The target is an NlpC/P60 domain-containing protein from Tenacibaculum.

Target sequence: MYKNKILLLIIIGFIAFQFISQDDQELGEKEGQVATEKTKIKKLLAIANSYKDVSYKAGGTTKNGMDCSGLVNTSFRQIGIKLPRSSKAISTKGKEIPLVDVRLGDLLFFDIARLKGRINHVGLITSIESGEIFFIHSTTLKGVIISSMNESYWEKEFVLAKRIF

Starting minibinder: METEEEKRARKERRVEEMRELFKENFSPEIQEKHADILAQMLSEAYSFDDIPPGTVEKAKKILGIE

Modelled complex:
């Protein structure tokens, strides 16, 4: 009685293993293009998150200190994408994305200190949790932190979102 | 239990205290020369739950003084 159940479980496991192997081959071909994009996004976010708690430094792009566009510039460069150095210049690149359509890897641009009509800050979306958008950015007094678009300050100062790739 | 309005008022008080600390610790010349970055520090502080310790020392480092 138990011998037949054990044999059946072995057969089911063997069939599931072959099905998984076949799916990996077919998915590998179709995922080749999607996996390249997803792999670049994952690498971008891993690089950007490695800068958490780095101190602010105007003009900086390293773990010794960085500003908001320095974080974005060096993170994108490490995945083979060159961007301009300033937040304003970066904001002219890529495709504008409505906030309801953003995804991980998209950039958020802000006008901090209410200098209307002038973009002066940028963050990188790292996660979206139940519709709540989280982004990594360099701030002056706290350095590189994760913030939420549900925080009223960031929601108010938001200007536009961009998708670079 | 703190309401959202009480939380907002607390944050405003802390930012005003930080503004006074900057006035007390930086000369008028430094405040004028670095007005934009000091304003950015104060503006960003509205988004924080807590003001980081050593705020004046951090500001001095960012300004490139001492």
């Amino acid at each position: 009685m138990y011998k037949n159940k054990i044999l059946l479980l072995i057969i089911i496991g063997f069939i599931a293993f072959q099905f998984i192997s076949q799916d990996d081959q077919e998915l590998g071909e179709k995922e080749g293009q999607v996996a390249t994009e997803k792999t670049k996004i994952k690498k971008l976010l891993a690089i950007a998150n490695s800068y958490k708690d780095v101190s602010y430094k105007a003009g900086g792009t390293t773990k010794n200190g960085m500003d908001c566009s320095g974080l974005v510039n060096t993170s994108f460069r490490q995945i083979g994408i060159k961007l301009p150095r300033s937040s304003k210049a970066i904001s002219t690149k890529g495709k504008e994305i409505p906030l309801v359509d953003v995804r991980l890897g998209d950039l958020l641009f802000f006008d901090i200190a209410r200098l209307k009509g002038r973009i002066n800050h940028v963050g990188l979306i790292t996660s979206i949790e139940s519709g709540e958008i989280f982004f990594i950015h360099s701030t002056t007094l706290k350095g590189v932190i994760i913030s939420s678009m549900n925080e009223s300050y960031w929601e108010k100062e938001f200007v536009l979102a961009k998708r670079i790739f | 239990m703190e309401t959202e309005e009480e939380k907002r008022a607390r944050k405003e008080r802390r930012v005003e205290e930080m503004r006074e600390l900057f006035k007390e610790n930086f000369s008028p010349e430094i405040q004028e020369k670095h007005a934009d970055i000091l304003a950015q520090m104060l503006s960003e502080a509205y988004s924080f739950d807590d003001i980081p310790p050593g705020t004046v020392e951090k500001a001095k480092k960012i300004l490139g003084i001492e």

None of these binders has been made or assayed, so every structure and outcome here is a computed prediction.

The first candidate makes two changes to the starting template, Gln40Glu and Lys61Arg. Binder Gln40, in helix 2, rests against target Thr140, while Lys61, in helix 3, has no steady partner. Predicted engagement is greatly reduced, and no reliable bound arrangement emerges. A new negative charge near Thr140 may be costly to bury, though the two changes cannot be separated.

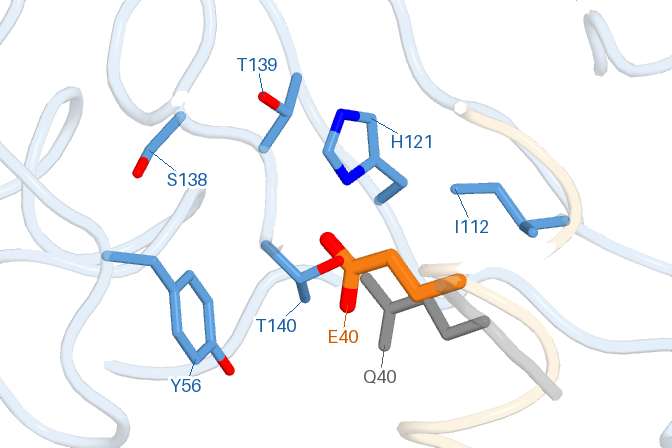
Gln40Glu with target Tyr56, Ile112, His121, Ser138, Thr139 and Thr140 (old side chain gray, new one orange, target residues blue). Here and below, any dashes link polar atoms that lie close in one sampled model; the text goes by what most predictions agree on, which may be fewer bonds.

Next come Glu44Phe, Asp50Asn and Lys58Glu. Glu44, in helix 2, touches target Ile112, Thr139 and Thr140, hydrogen bonding to both the side chain and backbone of Thr140. The backbone of loop residue Asp50 bonds to target Lys142, and Lys58 in helix 3 grazes target Leu141. The variant is modelled as a severely compromised binder with no settled position. Phenylalanine cannot make glutamate's hydrogen bonds, which plausibly contributes.

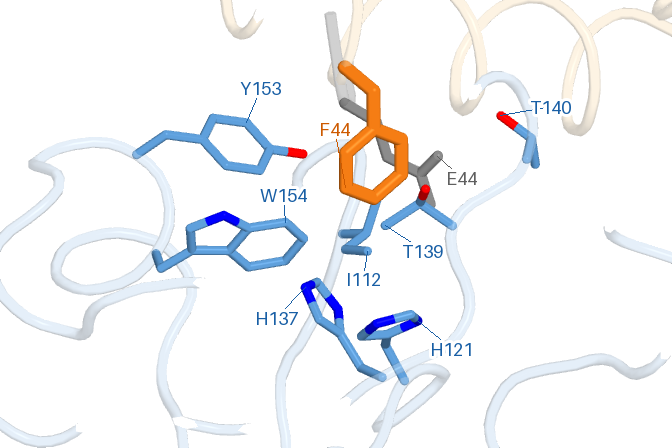
Glu44Phe, laid onto the template's pose, with target Ile112, His121, His137, Thr139, Thr140, Tyr153 and Trp154.

Ile62Ala alters a helix 3 residue lying against target Tyr56 and Thr140. This single change badly hurts predicted binding, and the binder cannot be placed with confidence. A methyl group is probably too small to cover that patch.

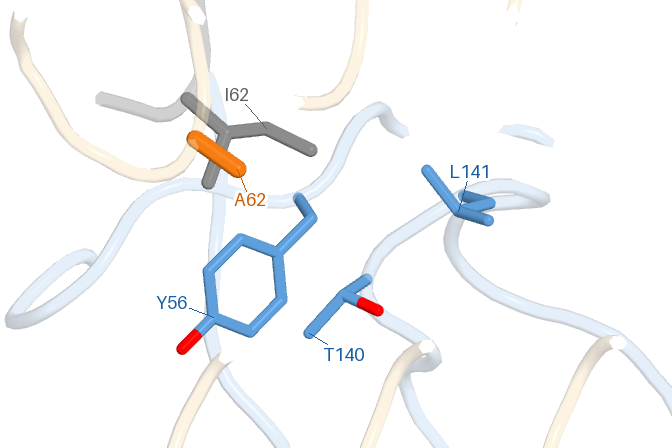
Ile62Ala with target Tyr56, Thr140 and Leu141.

Another candidate pairs Tyr46Arg with Ile62Val. Tyr46, in helix 2, leans on target Tyr153, and Ile62 on target Tyr56 and Thr140. The computed grip loosens sharply, and the binder shifts. Arg46 keeps Tyr153 and adds a salt bridge to target Glu157, while Val62 retains only Tyr56. Binder Glu44 and Phe48 gain contacts with target Leu141, but Met18, Ser43 and Ser47 each lose a contact. The new charge pair may favor a poorer overall fit.

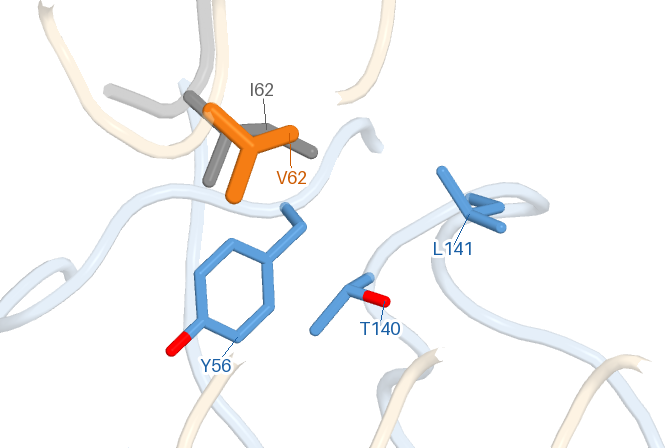
Ile62Val with target Tyr56, Thr140 and Leu141.

Gln40Val, Glu44Arg and Phe48Trp all fall in helix 2, where Gln40 and Glu44 meet target Thr140 and Phe48 lies on target Lys142. Modelled engagement drops far below the template's, with no dependable complex. Reversing the charge at position 44 swaps a hydrogen bond acceptor for a donor, a likely mismatch for this site.

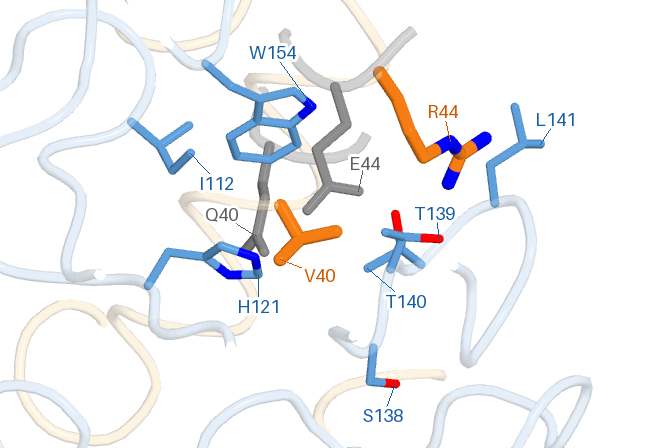
Glu44Arg and Gln40Val with target Ile112, His121, Ser138, Thr139, Thr140, Leu141 and Trp154.

Glu44Val with Thr55Tyr replaces the glutamate bonded to target Thr140 and a helix 3 threonine touching target Leu141. The prediction is a much weaker binder whose placement is uncertain. Valine has no polar tip and tyrosine may crowd Leu141, so either could be responsible.

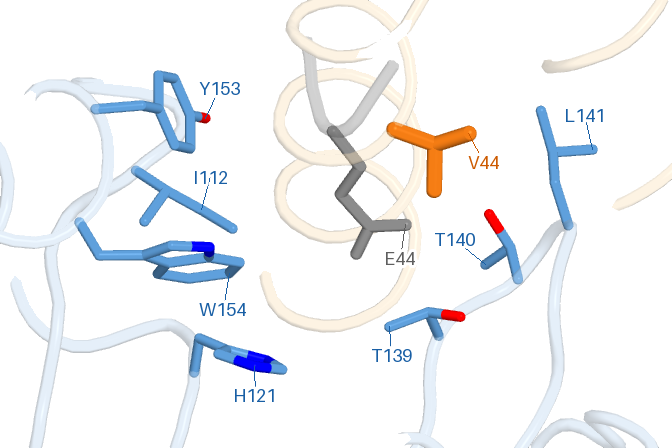
Glu44Val with target Ile112, His121, Thr139, Thr140, Leu141, Tyr153 and Trp154.

Glu44Phe now appears with Lys58Asp, at the positions that bond to target Thr140 and brush target Leu141, respectively. Computed binding suffers heavily, and no clear docking is found. Asp50 is intact this time, which adds to the suspicion on the lost glutamate, although both Phe44 candidates also make position 58 acidic.

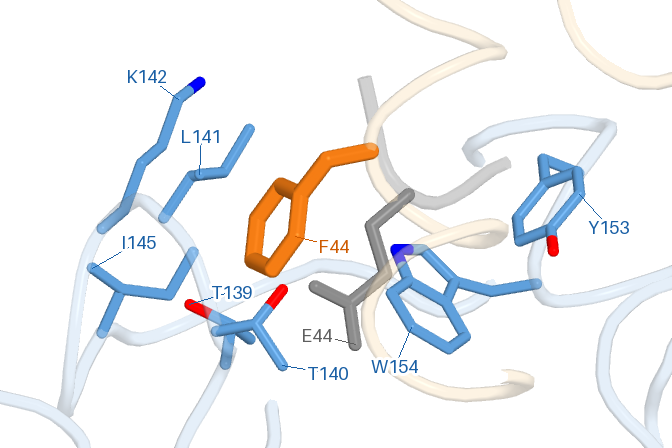
Glu44Phe with target Thr139, Thr140, Leu141, Lys142, Ile145, Tyr153 and Trp154.

Phe48Asp and Ile62Thr change the ring on target Lys142 and the side chain on target Tyr56 and Thr140. The grip is expected to loosen greatly, with no trustworthy contacts to inspect. Aspartate could in principle pair with Lys142, but nonpolar packing at one or both sites seems to matter more.

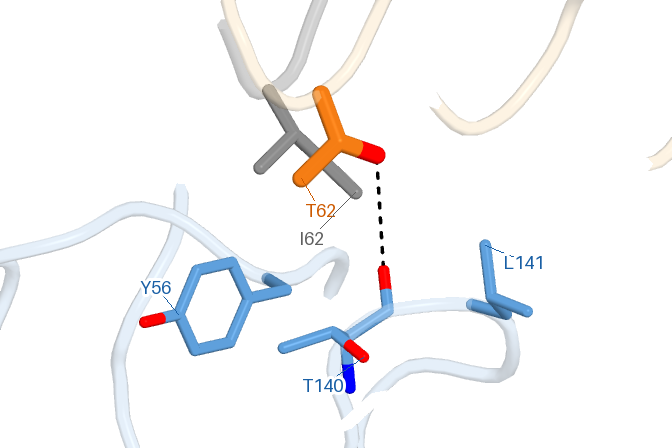
Ile62Thr with target Tyr56, Thr140 and Leu141.

Glu44Leu and Phe48Ala act on neighboring turns of helix 2, which face target Thr140 and Lys142. Predicted engagement is far lower, and the binding mode is unresolved. Leucine offers similar bulk without the hydrogen bonds, and alanine removes the ring, so both may contribute.

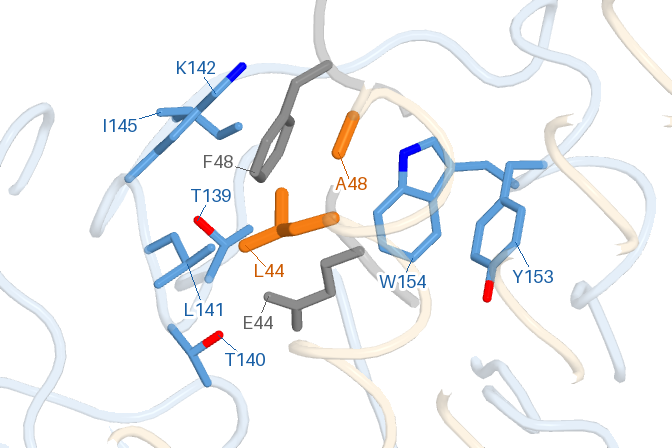
Glu44Leu and Phe48Ala with target Thr139, Thr140, Leu141, Lys142, Ile145, Tyr153 and Trp154.

Ser43Val, Glu44Tyr and Asp50Trp involve residues that hydrogen bond to target Tyr153, Thr140 and Lys142, respectively. This variant is computed to be a far poorer binder, without a convincing pose. Losing the adjacent serine and glutamate bonds from helix 2 is a reasonable explanation, though neither change is isolated.

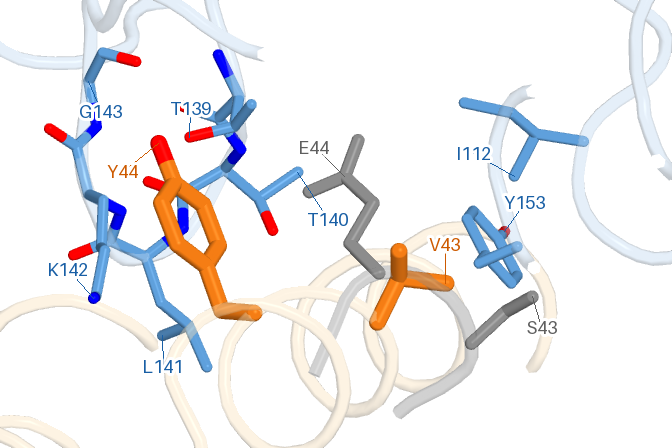
Glu44Tyr and Ser43Val, laid onto the template's pose, with target Ile112, Thr139, Thr140, Leu141, Lys142, Gly143 and Tyr153.

Met41Ile changes a helix 2 residue nestled against target Thr140 and Leu141. It greatly harms predicted binding and leaves the complex ill defined, so the starting design remains the template. A beta-branched side chain may fit these particular surroundings less easily than flexible methionine.

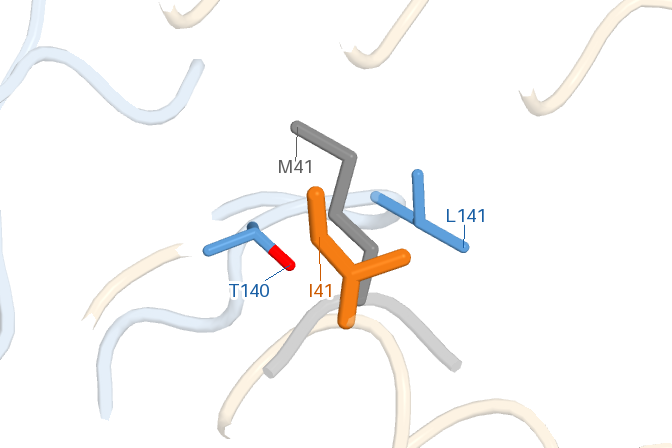
Met41Ile with target Thr140 and Leu141.

The next candidate combines Met41Ile, Ser47Tyr and Lys61Arg. Met41 touches target Thr140 and Leu141, Ser47 in helix 2 touches target Tyr153 and Trp154, and Lys61 has no lasting contact. The modelled grip tightens, and this becomes the template.

Ile41 keeps both partners, Tyr47 lies against Tyr153 and hydrogen bonds to target Glu151, and Arg61 skims target Tyr56 and Lys57. Binder Glu44 adds packing and a bond to the Leu141 backbone, and Phe48 reaches target Ile145. Binder Lys11, Met18 and Ser43 lose target Glu151, Leu141 and Ala113, respectively. Since Met41Ile alone fares badly, one or both companions apparently compensate, with Tyr47's contacts making it the likelier source.

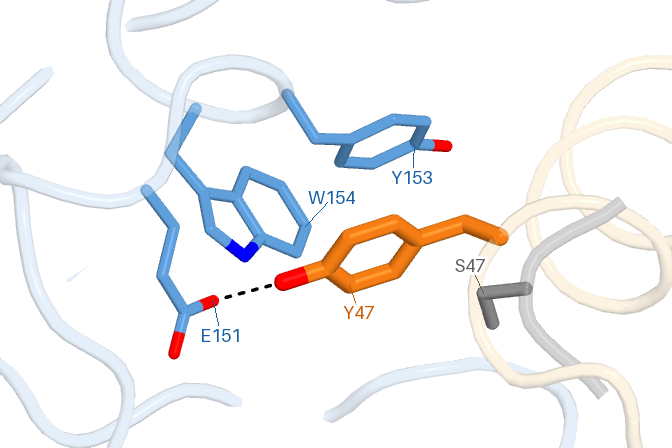
Ser47Tyr, with the old binder laid onto the new pose, beside target Glu151, Tyr153 and Trp154.

Ile51Gly removes a loop side chain that makes no consistent contact with the target. Predicted engagement improves, and the change is carried forward. Gly51 has no steady contact either. Binder Asp50 trades a salt bridge with target Lys142 for packing on target Leu141, which binder Pro52 leaves. The contacts do not really explain the gain, though glycine may let the loop relax.

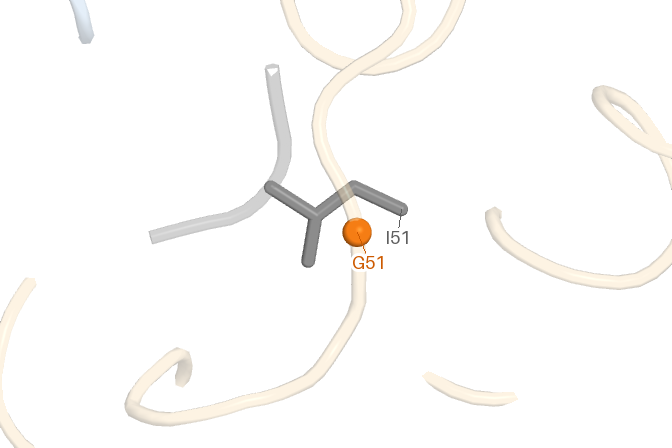
Ile51Gly, with no target residue near enough to draw.

Ile41Thr and Asp50Trp change two residues resting on target Leu141, with Ile41 also touching target Thr140. The variant is modelled as an improved binder and becomes the template. Thr41 hydrogen bonds to Thr140, both new residues contact Leu141, and binder Lys58 gains a bond to the Leu141 backbone. A hydroxyl plausibly suits the target's threonine and a broad ring its leucine, but the credit cannot be divided.

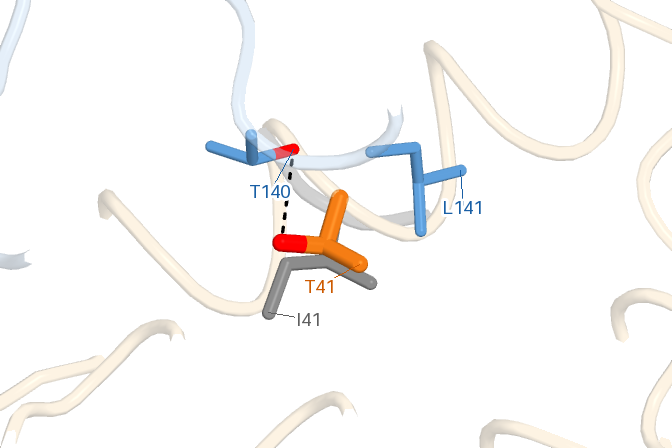
Ile41Thr with target Thr140 and Leu141.

Ile62Val is now tried alone. In this template, Ile62 sits on target Tyr56 and Thr140 and shares a backbone-to-backbone hydrogen bond with target Ala58. The change neither clearly helps nor hurts predicted binding, and the template keeps isoleucine. Val62 preserves all those contacts, while binder Asp36 picks up target Leu115. Valine seems large enough here, suggesting that its earlier poor showing reflects Tyr46Arg or the older template.

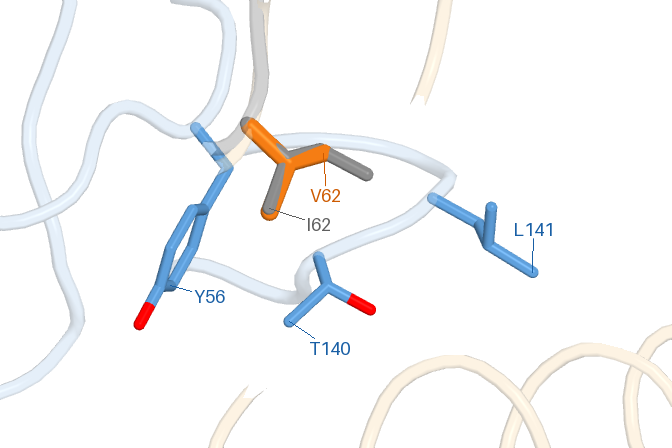
Ile62Val with target Tyr56, Thr140 and Leu141.

Ser43Thr and Ile62Leu replace the serine bonded to target Tyr153 and the isoleucine engaging target Tyr56, Ala58 and Thr140. The computed grip loosens greatly, so neither is kept. Thr43 touches target Ile112 and Tyr153 without the hydrogen bond. Leu62 keeps its packing but loses the Ala58 bond, and binder Lys58 loses its bond to target Leu141. Small differences in shape at either position may misalign these polar contacts.

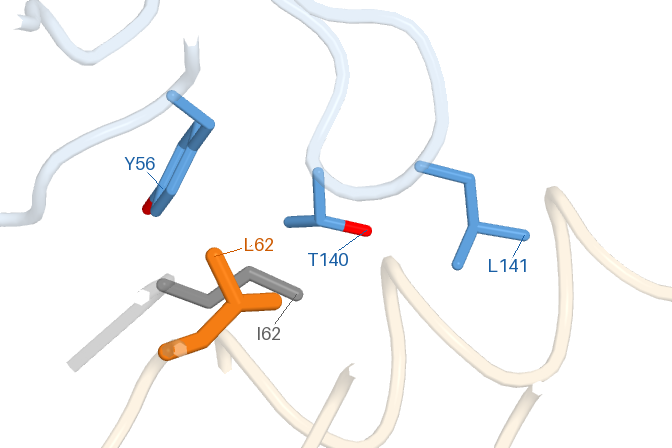
Ile62Leu with target Tyr56, Thr140 and Leu141.

The best design overall carries Met41Thr, Ser47Tyr, Asp50Trp, Ile51Gly and Lys61Arg. It is predicted to bind far better than the starting design, with a confidently modelled interface.

Final sequence: METEEEKRARKERRVEEMRELFKENFSPEIQEKHADILAQTLSEAYYFDWGPPGTVEKAKRILGIE

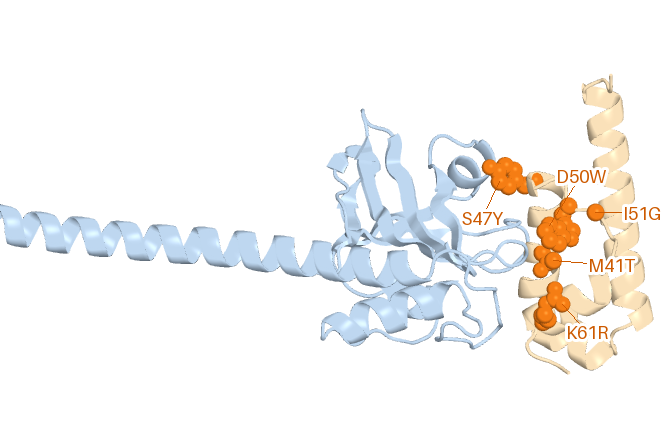
The final complex, with the target pale blue, the binder pale orange and side chains that differ from the start as orange spheres.

The predictions favor a binder that surrounds the target's Thr139 to Lys142 loop with hydrogen bonds and nonpolar packing. At the center, they favor glutamate at binder position 44, bonding to target Thr140 and the Leu141 backbone. Binder Thr41 and Trp50, supported as a pair, join Lys58 around the same residues. On one flank, binder Ser43 and Tyr47 offer hydroxyls to target Tyr153 and Glu151, while the ring of Phe48 covers target Lys142 and Ile145. On the other, position 62 calls for a beta-branched hydrophobic residue against target Tyr56 and Thr140, either isoleucine or, in the final design, valine. Glycine is favored at loop position 51.

The predictions argue most directly against alanine at 62 and against Met41Ile alone. They also discourage replacing Glu44, Ser43 or Phe48, although that evidence comes entirely from candidates with several changes.